User: The target is a HigA2-like helix-turn-helix domain-containing protein from Pseudomonadota: MIEIEEGSKNVYADLGMADAGDMILKAQLVTKIGELIERRKWSKPQVADALDIPQSELSHILCGHFRSMSKAKMLDYLTKLEET

The starting binder is this nanobody: DVQLVESGGGLVQPGGSLRLSCAASGDIRLISQRGWYRQAPGKQRELVATIGMFDDTNYADSVKGRFTISRDNAKNTVYLQMNSLRPEDTAVYYCNALKLNAEVGYIDYWGQGTLVTVSS

How does it sit on the target?

Model: All structures and outcomes here are computed, so experiments might show something different. Numbering is sequential along each chain and follows no antibody scheme.

In the binder's CDR1, Leu30 lies against target Gly34 and Glu35, Ser32 hydrogen-bonds to the backbone of target Leu62, and Gln33 meets target Cys63. In CDR2, Phe54 nestles among target Ile37, Ser43, Lys44, Leu58 and Leu62, while Asp56 forms a salt bridge with that lysine. CDR3 sets Leu98, Leu100 and Tyr106 against target Cys63, Leu62 and Gly64 respectively, and makes backbone hydrogen bonds to target Thr31 and Tyr12. This design is the first incumbent, meaning the best so far.

User: After F54Y, does the binder bind more or less avidly?

Model: Less avidly, the predictions suggest. The tyrosine hydrogen-bonds to the backbone of target Trp42 but gives up target Ile37 and Leu58, and binder Leu100 loses target Leu62. The added hydroxyl probably suits this largely hydrophobic pocket poorly.

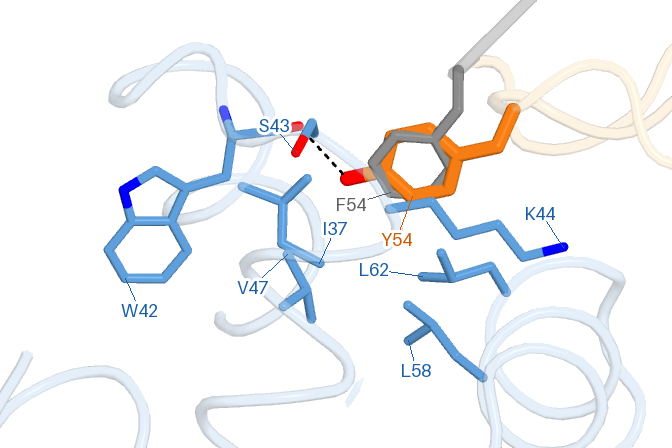
F54Y among target Ile37, Trp42, Lys44, Leu58 and Leu62, with the old side chain gray, the new one orange and target residues blue. Throughout, dashed lines are the polar contacts of just the one model drawn; a bond that most other predictions lack is treated as absent in the text.

User: Is the M53P variant worse at binding than the incumbent?

Model: Yes, it is predicted to be worse. Met53 in CDR2 only grazes target Gly34, Ile37 and Leu62, yet the variant cannot be placed reliably. Proline restricts the backbone and may distort the loop carrying Phe54.

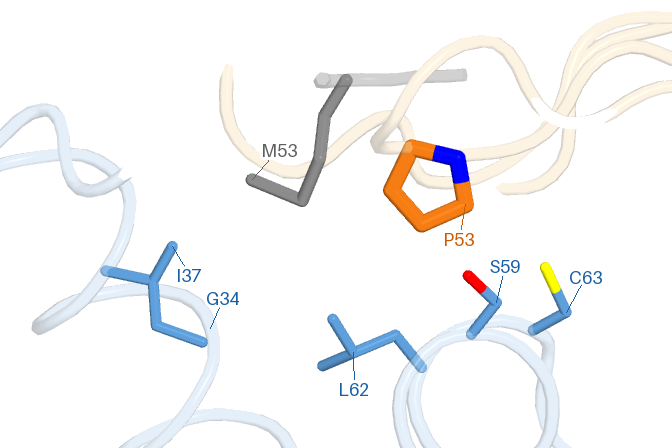
M53P near target Gly34, Ile37 and Leu62.

User: Assess whether R29G with F54L damages binding.

Model: It does; predicted binding suffers greatly. Binder Arg29 only brushes target Glu38, whereas Phe54 fills a pocket, and the variant has no dependable pose. Leucine may underfill that pocket, or glycine may loosen CDR1; this trial cannot separate them.

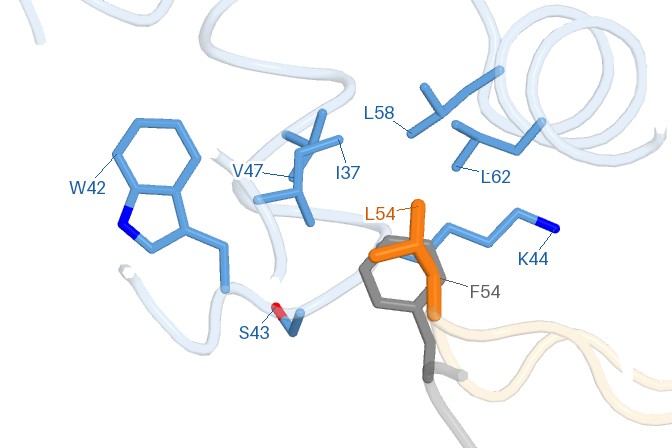
F54L among target Ile37, Lys44, Leu58 and Leu62.

User: Is a variant with R29E and L30H going to bind worse?

Model: Yes, far worse by prediction. Binder Leu30 normally rests on the target helix at Gly34 and Glu35, and where the variant sits is uncertain. Target Glu35 and Glu38 might repel the new glutamate, or histidine might fit the helix badly.

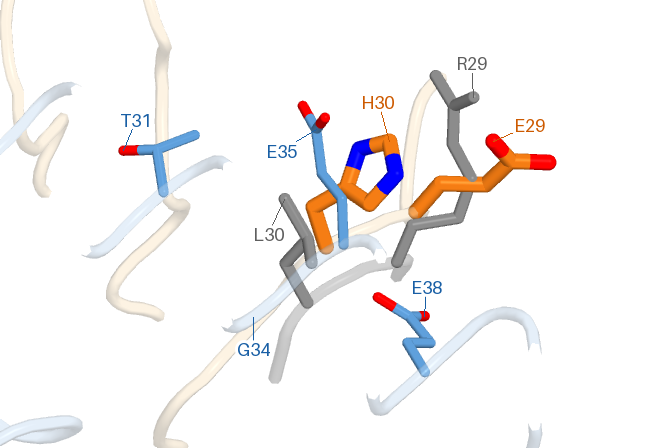
L30H and R29E beside target Thr31, Gly34, Glu35 and Glu38.

User: After I31A, is binding more or less avid?

Model: Much less avid, as modelled. Binder Ile31 has only marginal contact with target Glu38, and no clear pose emerges with alanine, so contacts do not explain the loss. The isoleucine may support CDR1 from within.

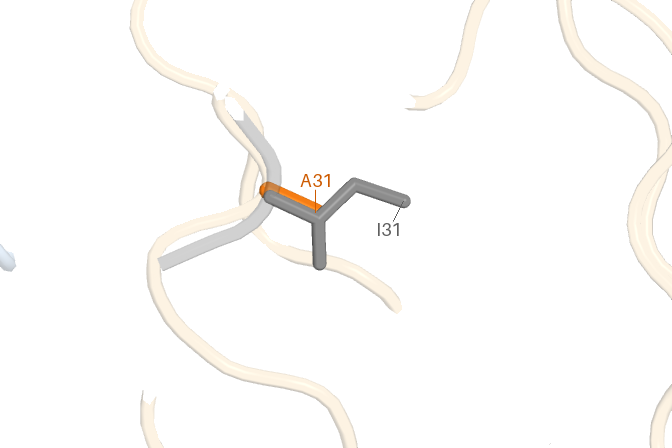
I31A, with no target residue close enough to be drawn.

User: Is Y106W worse at binding than the incumbent?

Model: Yes, it is computed to be worse. Tryptophan keeps the contact with target Gly64 and reaches target Phe66, but binder Leu100 comes off target Leu62. The larger ring may shift CDR3 unfavorably.

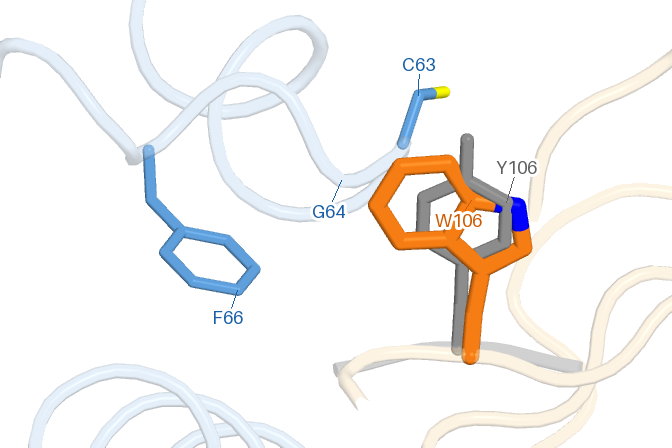
Y106W beside target Cys63, Gly64 and Phe66.

User: Assess whether L100G damages binding.

Model: It does; expected binding falls sharply. Glycine removes the CDR3 side chain that leans on target Leu62, and the complex can no longer be modelled with confidence. Lost hydrophobic contact and added loop flexibility are both plausible causes.

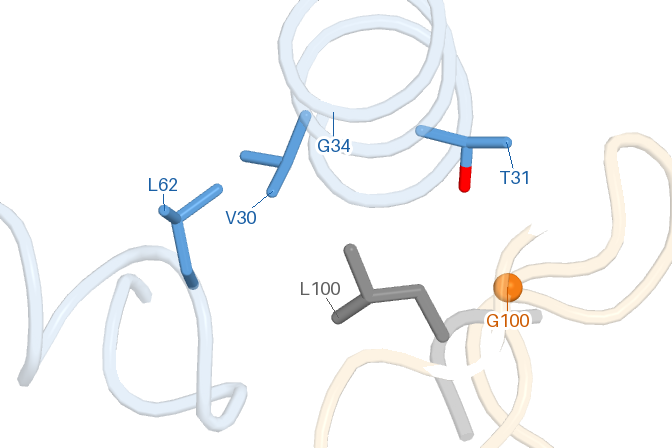
L100G near target Val30, Thr31, Gly34 and Leu62.

User: Is S32T going to bind worse?

Model: No, better, according to the prediction. Threonine preserves serine's contact with target Leu62 and the hydrogen bond to its backbone, while binder Leu100 gains target Val30 and Thr31. The extra methyl may help the loops settle without sacrificing the hydroxyl. S32T joins the incumbent.

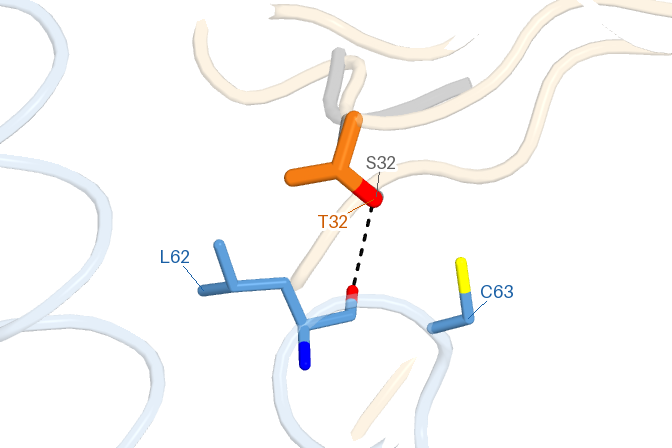
S32T beside target Leu62 and Cys63.

User: After T32V, does the binder hold on more or less avidly?

Model: Less avidly, it seems from the model. Valine resembles threonine in shape but lacks the hydroxyl, so the hydrogen bond to target Leu62 disappears. Binder Leu100 also loses that leucine, although Tyr106 gains hydrogen bonds to the backbone of target Leu62 and Cys63. This suggests that the hydroxyl matters beyond shape.

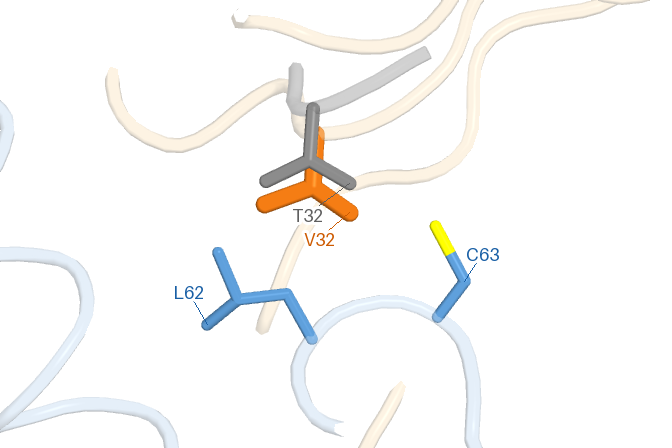
T32V next to target Leu62 and Cys63.

User: Is T32V combined with N101S worse than the incumbent?

Model: Yes, its predicted binding is worse. In CDR3, Ser101 makes a backbone hydrogen bond to target Thr31, which the incumbent's Asn101 only skims. However, binder Val32 again lacks the bond to target Leu62, and binder Leu100 again loses its contact there. The serine apparently cannot make up for this.

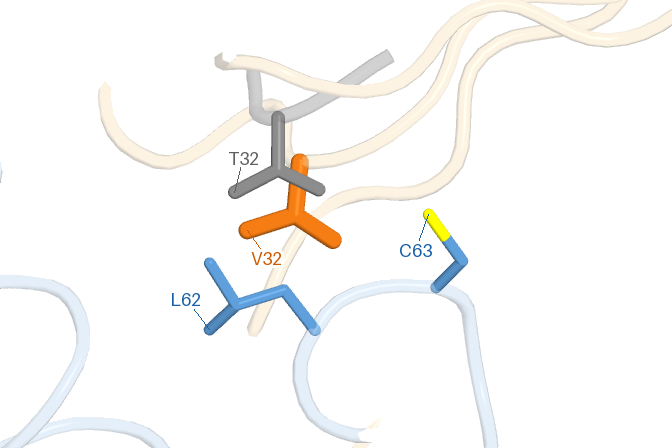
T32V from the paired mutations, with target Leu62 and Cys63.

User: Assess whether L30V with A102E damages binding.

Model: It doesn't; computed binding improves. Binder Val30 retains the contacts with target Gly34 and Glu35 and the backbone hydrogen bond to target Glu38. In CDR3, Glu102 meets target Gln28 and Thr31 as alanine does. These unchanged contacts do not explain the gain, and neither mutation can be credited alone. Both enter the incumbent alongside S32T.

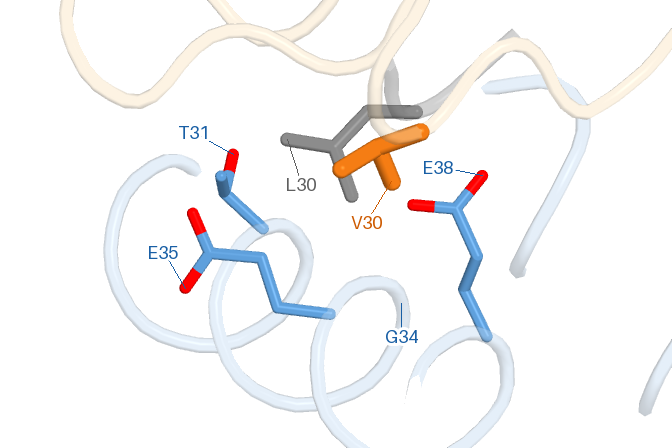
L30V against target Thr31, Gly34, Glu35 and Glu38.

User: Is N101Y going to bind worse?

Model: Yes, it is expected to bind far worse. In this incumbent, Asn101 makes a backbone hydrogen bond to target Thr31, and the variant finds no trustworthy placement. An aromatic ring may be too bulky where CDR3 approaches the helix.

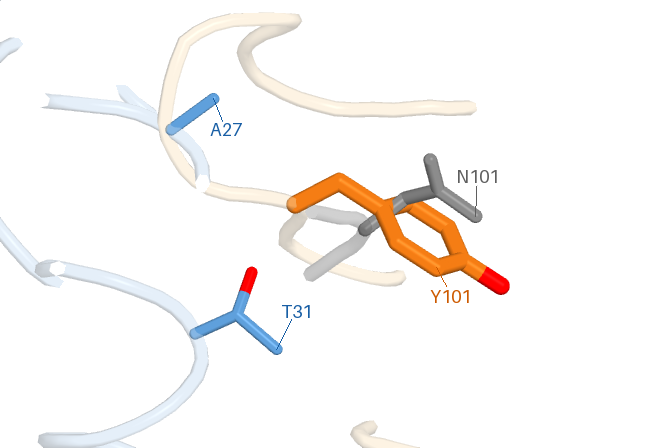
N101Y laid onto the earlier design's pose, near target Ala27 and Thr31.

User: After R29I and Y106W, is binding more or less avid?

Model: Less avid, by prediction. Binder position 29 still only brushes target Glu38, and position 106 still meets target Gly64. However, backbone hydrogen bonds vanish from binder Asn101 to target Thr31 and from binder Gly105 to target Tyr12. Tryptophan is a plausible cause given its earlier trial, but R29I may contribute.

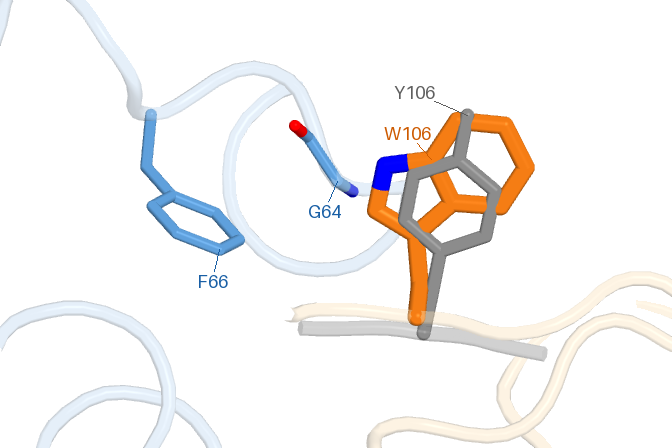
Y106W beside target Gly64 and Phe66.

User: Is N101G worse at binding than the incumbent?

Model: Yes, far worse in the model. Binder positions 101 and 102 both lose their backbone hydrogen bonds to target Thr31, and binder Leu98 leaves target Cys63. Glycine could form the same backbone bond in principle, so asparagine probably helps hold the loop in shape.

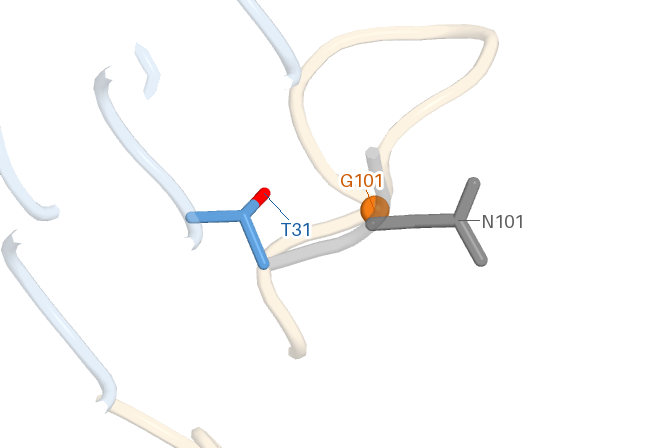
N101G next to target Thr31.

User: Assess whether Y106K damages binding.

Model: It doesn't; predicted binding improves. Lysine lies against target Gly64 just as tyrosine does, so the contacts leave the gain unexplained. A slender, flexible side chain may suit this target loop better than a ring, or the positive charge may help. Y106K is carried forward.

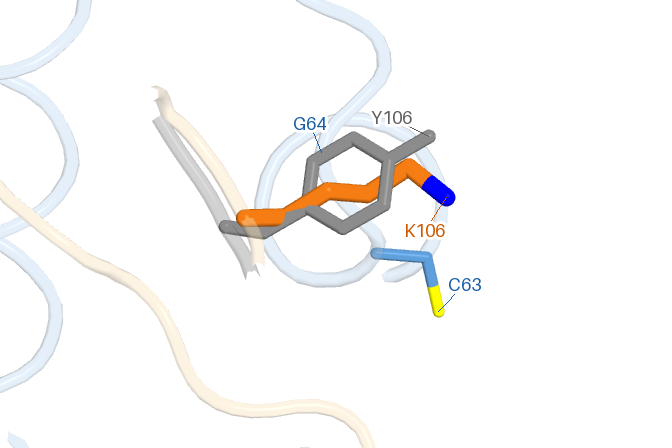
Y106K beside target Cys63 and Gly64.

User: Is G105E going to bind worse?

Model: Yes, worse, as computed. Binder Gly105 only lightly touches the target, whereas glutamate contacts target Tyr12, Met23 and Phe66 and makes a backbone hydrogen bond to that tyrosine. Placing a charge among these largely nonpolar groups may cost more than the contacts return, or the loop may need glycine's freedom.

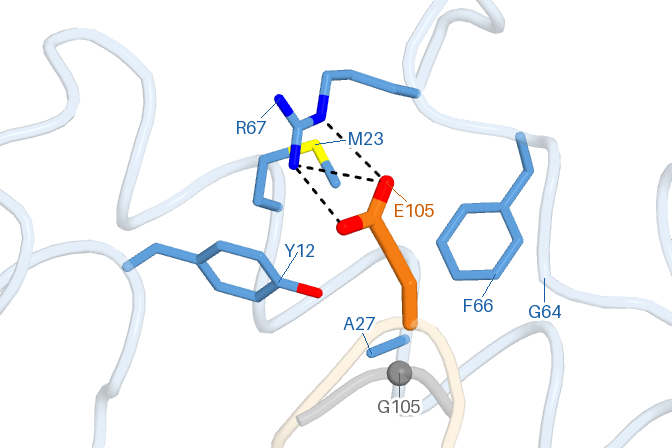
G105E among target Tyr12, Met23, Ala27 and Phe66.

User: After L98E, does the binder bind more or less avidly?

Model: Far less avidly, the prediction indicates. Binder Leu98 rests on target Cys63, but glutamate finds no lasting partner, and binder Leu100 loses target Leu62 too. A carboxylate is probably a poor match for this hydrophobic patch.

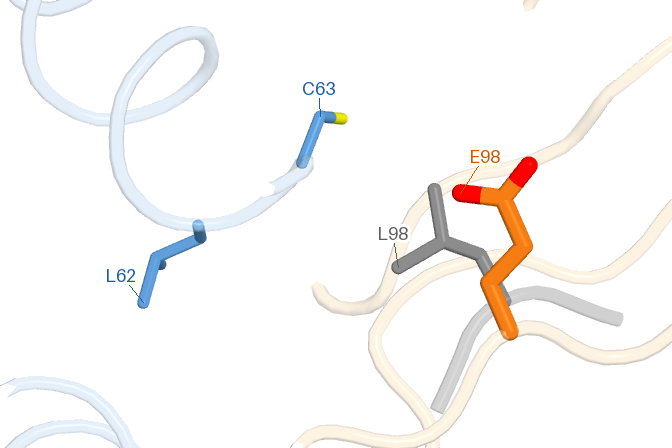
L98E near target Leu62 and Cys63.

User: Is the variant with F54I and N101H worse than the incumbent?

Model: Yes, its modelled binding is far worse. The mutations replace the ring in the pocket by target Ile37 and the asparagine by target Thr31, leaving no convincing pose. Both binder positions are sensitive in earlier trials, so either could be responsible.

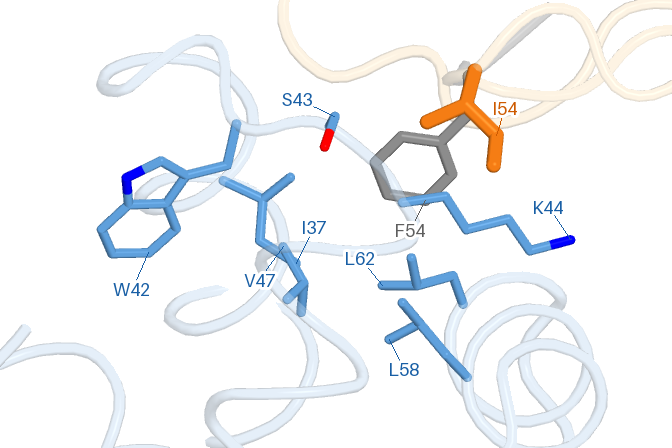
F54I laid onto the earlier design's pose, among target Ile37, Lys44, Leu58 and Leu62.

User: Which design is best overall?

Model: The incumbent carrying L30V, S32T, A102E and Y106K is predicted to bind far better than the start, with a confidently modelled interface. Its sequence is: DVQLVESGGGLVQPGGSLRLSCAASGDIRVITQRGWYRQAPGKQRELVATIGMFDDTNYADSVKGRFTISRDNAKNTVYLQMNSLRPEDTAVYYCNALKLNEEVGKIDYWGQGTLVTVSS

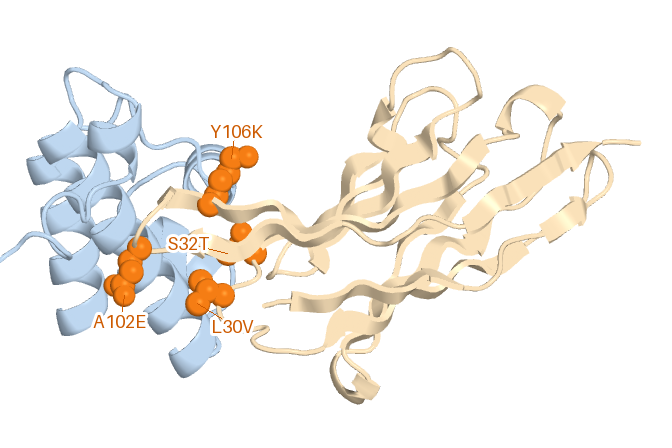
The final complex, with the target pale blue, the binder pale orange and the side chains changed by L30V, S32T, A102E and Y106K as orange spheres.

User: What does this target want from a binder?

Model: The predictions favor hydrophobic cover around target Leu62 and Cys63, supplied by binder Leu98, Leu100 and Phe54, whose ring also reaches target Ile37 and Leu58. They favor a hydroxyl at binder position 32 to bond to the target backbone, with threonine the best tried. Binder Asp56 keeps its salt bridge to target Lys44, though no trial tests it.

CDR3 appears to need a shape that preserves its backbone hydrogen bonds to target Thr31 and Tyr12, and it fares best with Asn101, Gly105 and Lys106. Binder Val30 and Glu102 are favored as a pair, and binder Ile31 is worth keeping despite little direct contact.

In the binder, the predictions disfavor proline at 53, tyrosine at 54 or 101, glycine at 100 or 101, glutamate at 98 or 105, and tryptophan at 106. Added contacts alone do not ensure better predicted binding, especially when binder Leu100 loses its hold on target Leu62.